# Reshaping a minibinder for hydrogenase 2 maturation protease

The target is hydrogenase 2 maturation protease from Corynebacterium.

Target sequence: MQVTVLGIGNQIMSDDGVGLSILDALAQRPRAGVQFIHGGTAGMENLPAIEDAKDLLVLDALAGPGAPGQVHTIEGDQIPRLLQQQLSPHQVGLLDLLSAARLLGKEPERVAVVGIVAHSTELHIGLSKCVEESLGEACLQAEAVLQRWGV

Starting binder, our first template: SSGFTDEEIKRIAAKIVEKIAKLFEKLAERIRKASDEEDMLDAMEELFEAFEDEMRKNMKGMSEKERRQLVKATMPQFKELWLALLEVMRENQ

The two are predicted to dock like this:
Amino acid sequence: MQVTVLGIGNQIMSDDGVGLSILDALAQRPRAGVQFIHGGTAGMENLPAIEDAKDLLVLDALAGPGAPGQVHTIEGDQIPRLLQQQLSPHQVGLLDLLSAARLLGKEPERVAVVGIVAHSTELHIGLSKCVEESLGEACLQAEAVLQRWGV
Amino acid sequence: SSGFTDEEIKRIAAKIVEKIAKLFEKLAERIRKASDEEDMLDAMEELFEAFEDEMRKNMKGMSEKERRQLVKATMPQFKELWLALLEVMRENQ
Repeated sequence: MQVTVLGIGNQIMSDDGVGLSILDALAQRPRAGVQFIHGGTAGMENLPAIEDAKDLLVLDALAGPGAPGQVHTIEGDQIPRLLQQQLSPHQVGLLDLLSAARLLGKEPERVAVVGIVAHSTELHIGLSKCVEESLGEACLQAEAVLQRWGV
Repeated sequence: SSGFTDEEIKRIAAKIVEKIAKLFEKLAERIRKASDEEDMLDAMEELFEAFEDEMRKNMKGMSEKERRQLVKATMPQFKELWLALLEVMRENQ
């Protein structure tokens, strides 16, 4: 079991690709004991990666709260209950994947989400300016989570 | 008893989804009447809890392979239902 960083999103749908951009930026600095996984839009095909994780960090676009470009870190037991408003309507659906893992007895011990509130999810390759400018902050928050998990 | 066939698992999956879809309708109405966010979040949690409870009831006697088949057969439609409920919640804000 290991620390897994899973990027989710669709790079041809504007800011819906930001989770993958954060992932790519974090992966420039590899860490022992951390696996970086490009989850894309694979849906339930990501379930094995979740099952194999001791600690799971998910990187994704968010629908809110707050302004486009705002960065959030969401951890622990709050994810299933309080974060439905923050998940992108076009994403793979972290909550159903966590439910599936739980039903199979393979839920990670710790789960966190770091994400950026999307500005646009129209068909377009590339991030909006405000979202792109927040990549650095998202990486800092993701790194803080990893540090708290001892990696 | 013997294992479950693919057709039996599909039939069980359909029954689970039908039951959860009926609950979805009740919860959507509760959200539309809700006056605070905590009541809406309670409805979302109830949908997940009911789904997981119904899944566990139907997983009795299944092998790990059969449980995985049931999960894969139910999750796409369950995802549609919880995303639809989430949309009701967002519209009620």

Every structure and binding effect here is predicted by computation, not measured in a laboratory.

## Mutant 1

Problem: Binder K26 makes no lasting contact, while F48, on helix 2, rests against target L95 and S99. So, K26->E with F48->R: good idea or bad idea?

Solution: Good idea; predicted affinity rises, and this becomes the template. R48 still touches L95, hydrogen-bonds to its backbone and to S99, and forms a salt bridge with target D96. E26 stays uninvolved, so arginine's polar network is the likelier cause.

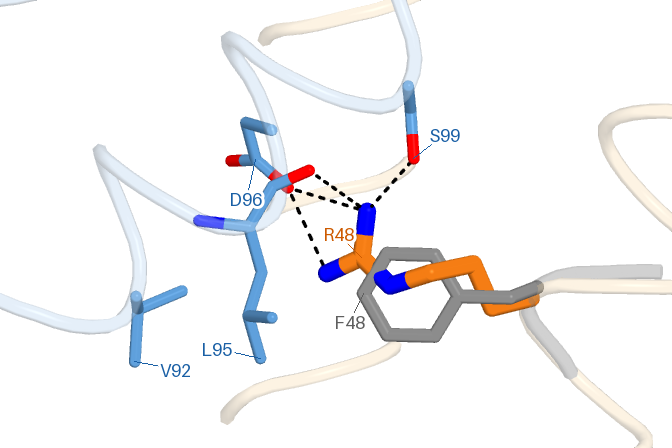
F48->R beside target L95, D96 and S99, with the old side chain gray, the new orange and target residues blue. The close-ups each come from a single predicted structure, whose polar contacts are dashed; the text follows the consensus of the predictions, so the two can differ.

## Mutant 2

Problem: Binder R48 holds target L95, D96 and S99; F51 grazes target L103, and M89 target Q84. What's the verdict on R48->K, F51->Y and M89->L?

Solution: Unfavourable, with far weaker predicted binding. Y51 packs against L103 and L89 sits free. K48 loses the network and lies near positive target R102, suggesting that charge alone cannot replace arginine.

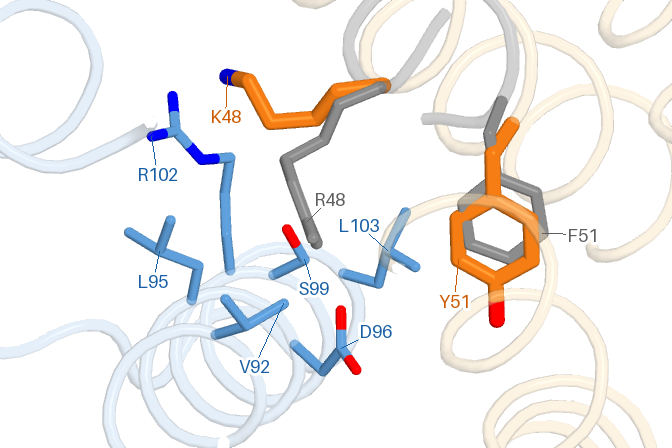
R48->K and F51->Y beside target D96, R102 and L103.

## Mutant 3

Problem: Binder E38 and E45 both form salt bridges with target R81. Do E38->D and E45->Q help or hurt?

Solution: Neither, the prediction says. Both now only brush R81, so these bridges seem dispensable, perhaps because binder D42 supplies another.

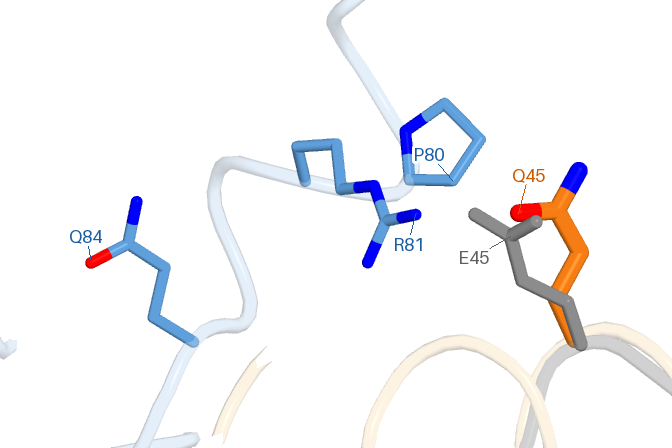
E45->Q beside target R81 and Q84.

## Mutant 4

Problem: Binder L41 touches target R81, Q84 and Q85; E45 pairs with R81; M75, on helix 3, meets target D96 and A100. Would L41->V, E45->D and M75->Q help or hurt?

Solution: Hurt, as modelled. D45 and Q75 hydrogen-bond to Q84 and D96 respectively, but V41 loses Q84 and binder R48 loses its hydrogen bonds to target L95 and S99, which may outweigh the gains.

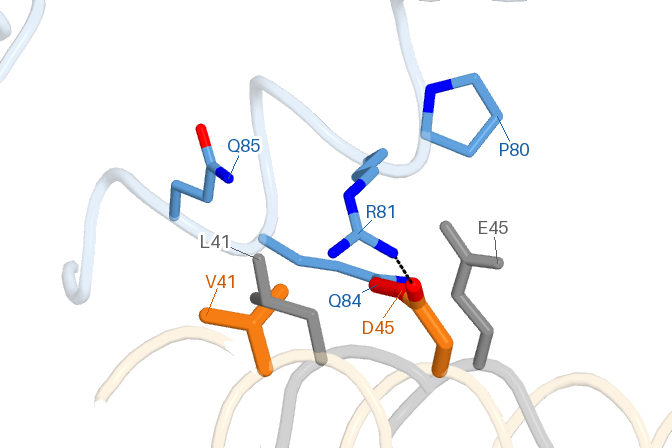
L41->V and E45->D beside target R81, Q84 and Q85.

## Mutant 5

Problem: Binder E52 engages target S99, R102 and L103; R68, target E51 and L104; M75, target D96 and A100. Could E52->L, R68->L and M75->K weaken the interaction?

Solution: Yes, predicted binding falls sharply. No reliable bound arrangement emerges, so contacts cannot be read; removing salt-bridging side chains plausibly contributes.

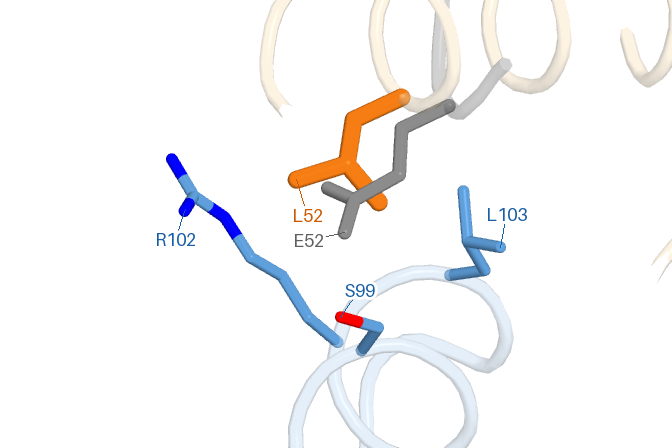
E52->L beside target S99, R102 and L103.

## Mutant 6

Problem: Binder D42 pairs with target R81, and R48 with target D96. D42->Q plus R48->N: good idea or bad idea?

Solution: Bad idea; computed binding drops steeply. Q42 disengages, N48 merely skims target S99, and binder L41 slips off target R81 and Q85. Asparagine is probably too short, besides being uncharged.

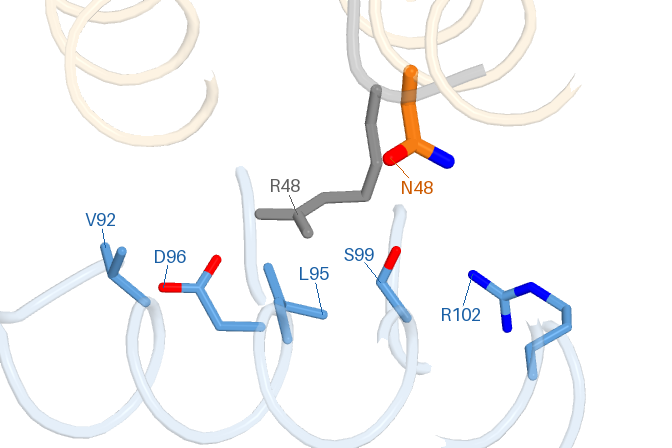
R48->N beside target L95, D96 and S99.

## Mutant 7

Problem: Binder E45 pairs with target R81; R68 pairs with target E51 and leans on L104. What's the verdict on E45->D and R68->N?

Solution: Unfavourable, with weaker predicted binding. D45 keeps its bridge and hydrogen-bonds to target Q84, but N68 scarcely reaches either partner. Binder V71 and M75 also shed contacts, suggesting a loosened helix 3.

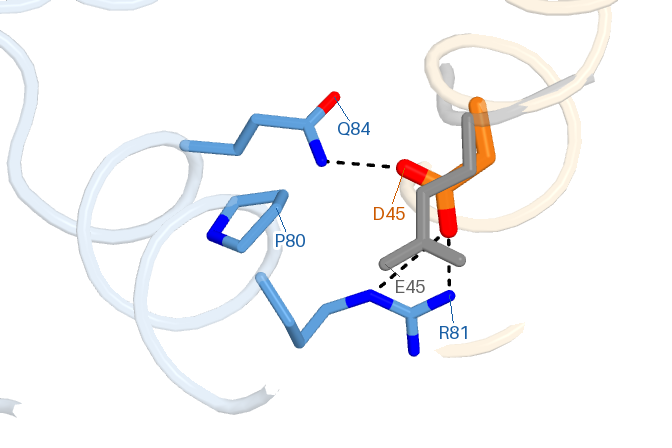
E45->D beside target R81 and Q84.

## Mutant 8

Problem: Binder R68 meets target E51 and L104; V71, target A100, L103 and L104; W82, target Q84, L87, V92 and L95. Do R68->I, V71->F and W82->N help or hurt?

Solution: They hurt predicted binding, and the binder shifts. F71 reaches target M44 and S99, but I68 retains only L104 and N82 only L87. The added bulk apparently cannot compensate.

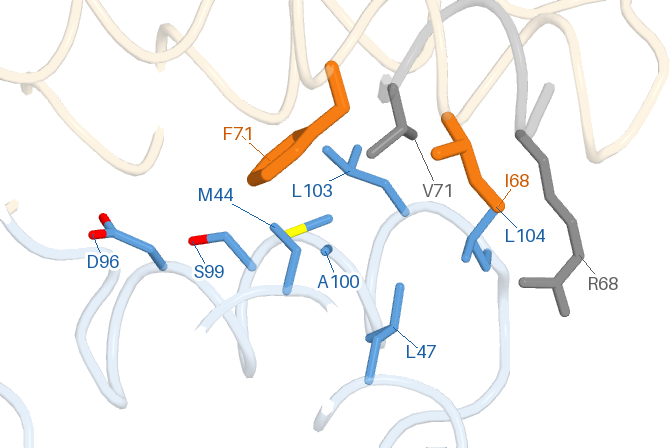
V71->F and R68->I beside target M44, A100, L103 and L104.

## Mutant 9

Problem: Binder R48 bridges to target D96, and R68 to target E51. Would R48->N and R68->H help or hurt?

Solution: Hurt, by a large predicted margin. H68 hydrogen-bonds to E51, but N48 has no stable partner and binder D42 loses target R81. The missing R48 network is again the main suspect.

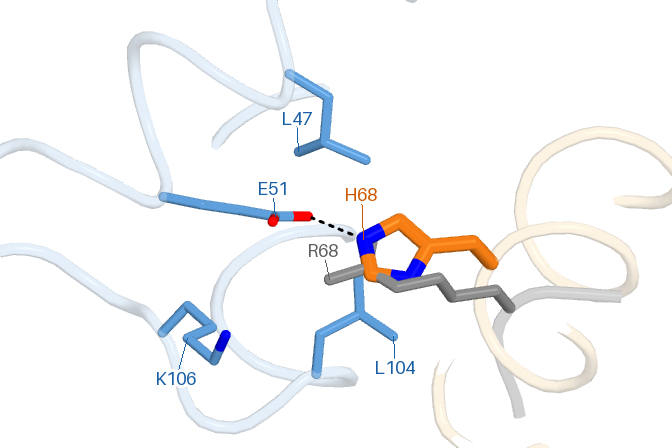
R68->H beside target E51 and L104.

## Mutant 10

Problem: Binder L41 lies against target R81, Q84 and Q85; binder M44 and F78 graze target Q84 and D96 respectively. Could L41->D, M44->K and F78->N weaken the interaction?

Solution: Yes, it is predicted to weaken. D41 hydrogen-bonds to Q85 and K44 to the Q84 backbone, while N78 disengages. Binder E38 loses R81, and R48 leaves target L95 and nears R102, probably offsetting those new bonds.

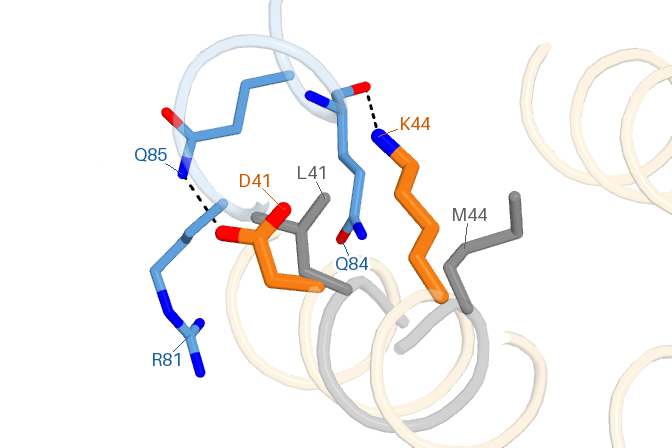
L41->D and M44->K beside target R81, Q84 and Q85.

## Mutant 11

Problem: Binder R48 grips target L95, D96 and S99; V71 covers target A100, L103 and L104. R48->T with V71->T: good idea or bad idea?

Solution: Bad idea; modelled binding is much weaker. T48 hardly reaches S99, and T71 keeps only A100. Threonine seems too short for the first site and perhaps too polar for the second.

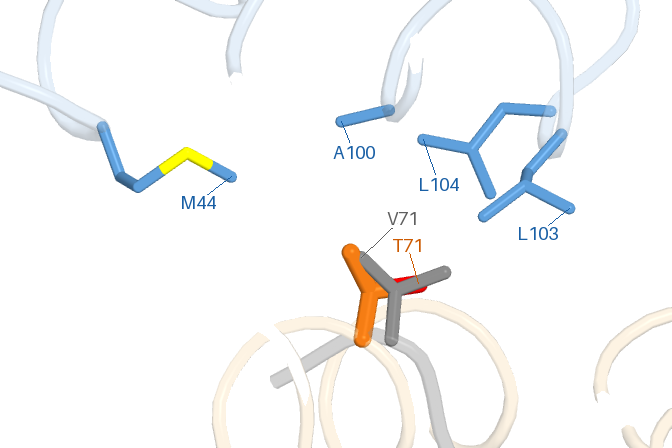
V71->T beside target A100, L103 and L104.

## Mutant 12

Problem: Binder E38 pairs with target R81; E52 engages target S99, R102 and L103; L86 touches target L87. What's the verdict on E38->I, E52->D and L86->F?

Solution: Strongly unfavourable for predicted binding. I38 and F86 make only glancing contact. D52 keeps the R102 bridge but loses S99 and L103, suggesting that glutamate's length matters.

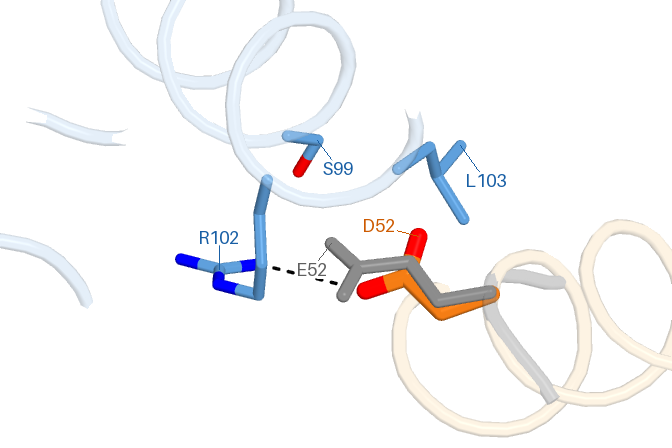
E52->D beside target S99, R102 and L103.

## Mutant 13

Problem: Binder M44 brushes target Q84; V71 covers target A100, L103 and L104; R90 hydrogen-bonds to target L87's backbone. Do M44->Q, V71->M and R90->Y help or hurt?

Solution: Neither; computed binding holds steady. Q44 still brushes Q84, M71 retains A100 and L104, and Y90 gives up the hydrogen bond, which appears optional.

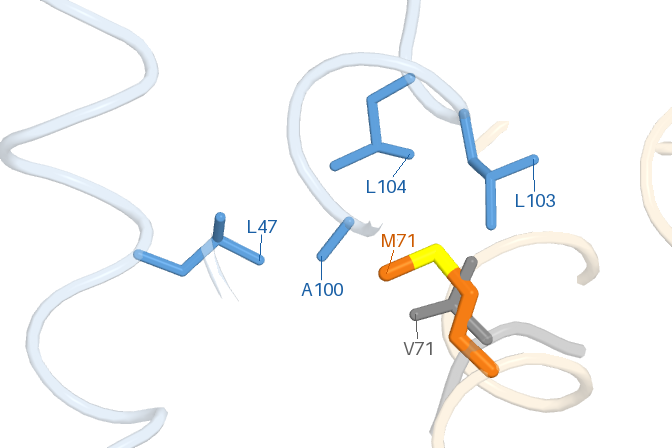
V71->M beside target A100, L103 and L104.

## Mutant 14

Problem: Binder R48 holds target L95, D96 and S99; M59 touches target L103; W82 spans target Q84, L87, V92 and L95. Would R48->K, M59->V and W82->Y help or hurt?

Solution: Hurt badly, by prediction. The binder's placement is too uncertain to interpret, though every mutant replacing R48 has fared far worse.

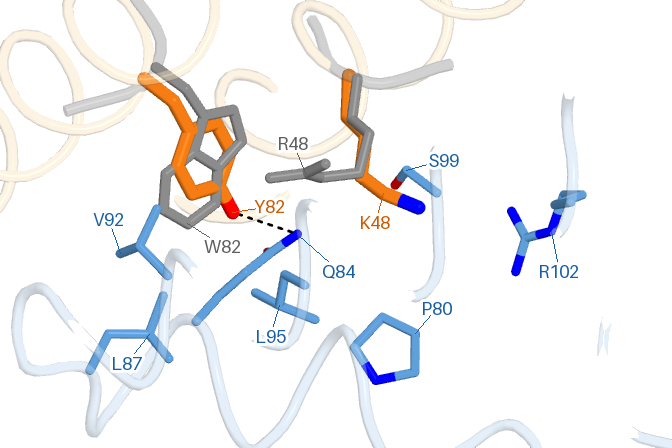
W82->Y and R48->K beside target L87, V92, L95 and S99.

## Mutant 15

Problem: Binder E38 pairs with target R81, R56 skims target L103, and L86 touches target L87. Could E38->S, R56->H and L86->K weaken the interaction?

Solution: Yes, a large loss is predicted. H56 packs against L103 and K86 bonds to the backbone of target Q84 and L87, while S38 and binder L41 loosen from R81 and binder R90 loses its hydrogen bond. These contacts do not readily explain so steep a fall.

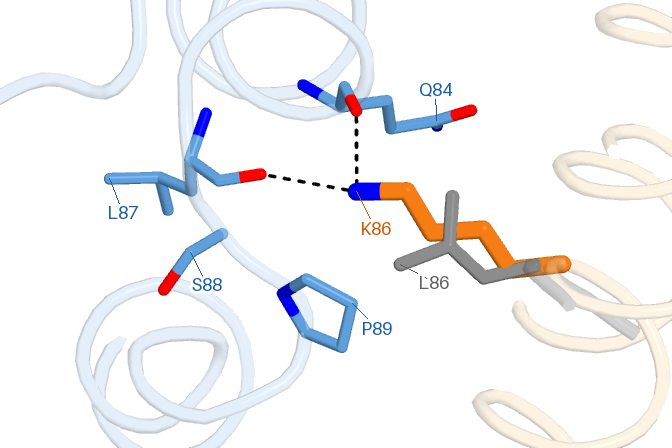
L86->K beside target Q84, L87 and P89.

## Mutant 16

Problem: Binder K65 has no regular partner; M75 meets target D96 and A100; K79 meets target V92 and D96. K65->A, M75->T and K79->H: good idea or bad idea?

Solution: Neither, really; predicted binding stays similar. H79 hydrogen-bonds to D96 and target Q91's backbone, and T75 trades A100 for target M44. Binder W82 and L83 lose V92, so gains and losses may cancel.

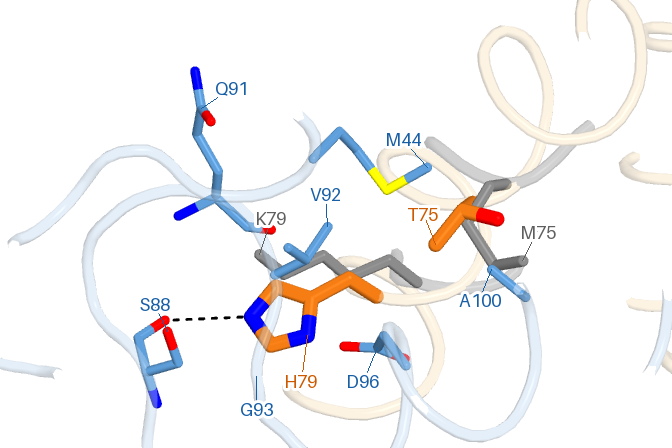
K79->H and M75->T beside target M44, Q91, V92 and D96.

## Mutant 17

Problem: Binder E38 pairs with target R81; K79 touches target V92 and D96; W82 spans target Q84, L87, V92 and L95. What's the verdict on E38->D, K79->H and W82->A?

Solution: Favourable: predicted binding improves, and this becomes the template. D38 keeps the bridge and adds a backbone hydrogen bond with R81, while H79 hydrogen-bonds to D96. A82 only grazes V92, yet binder L83 gains target P89, and L86 gains target S88 and P89. Removing tryptophan may let helix 3 settle closer, though no replacement is tested alone.

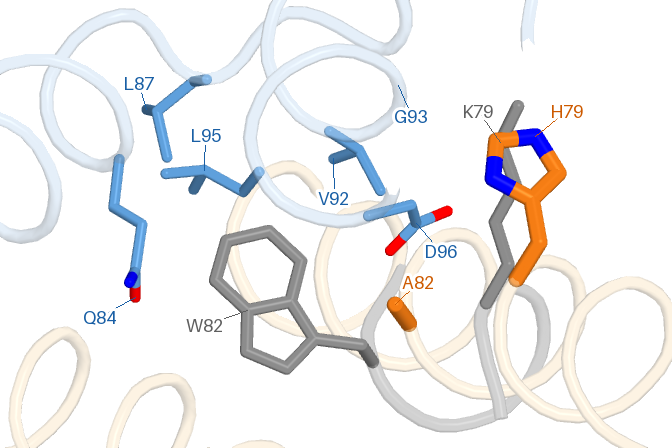
K79->H and W82->A beside target L87, V92, L95 and D96.

## What this target wants

The best design is mutant 17, carrying K26->E, E38->D, F48->R, K79->H and W82->A. It is predicted to bind far better than the start, with a confidently modelled interface.

Final sequence: SSGFTDEEIKRIAAKIVEKIAKLFEELAERIRKASDEDDMLDAMEELREAFEDEMRKNMKGMSEKERRQLVKATMPQFHELALALLEVMRENQ

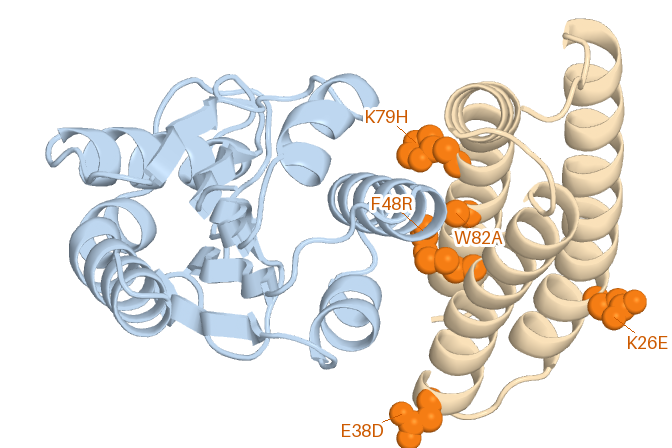
The final complex, with the target pale blue, the binder pale orange and the replaced side chains as orange spheres.

On binder helix 2, the predictions favour long, charged side chains that also hydrogen-bond: arginine at 48 for target L95, D96 and S99, and glutamate at 52 for target S99, R102 and L103. Around target R81, they favour leucine at 41 and acids at 38, 42 and 45, although not every bridge seems necessary.

On helix 3, they favour arginine at 68 for target E51, a hydrophobic residue such as valine or methionine at 71 for target L104, and histidine at 79 for target D96. That histidine does best alongside alanine at 82 and aspartate at 38, with leucines 83 and 86 against target P89.

The predictions discourage replacing R48, even with lysine, shortening E52, removing the charge at 68, or putting charge at 41 or 86. Each of these lessons is inferred from replacements made in combination.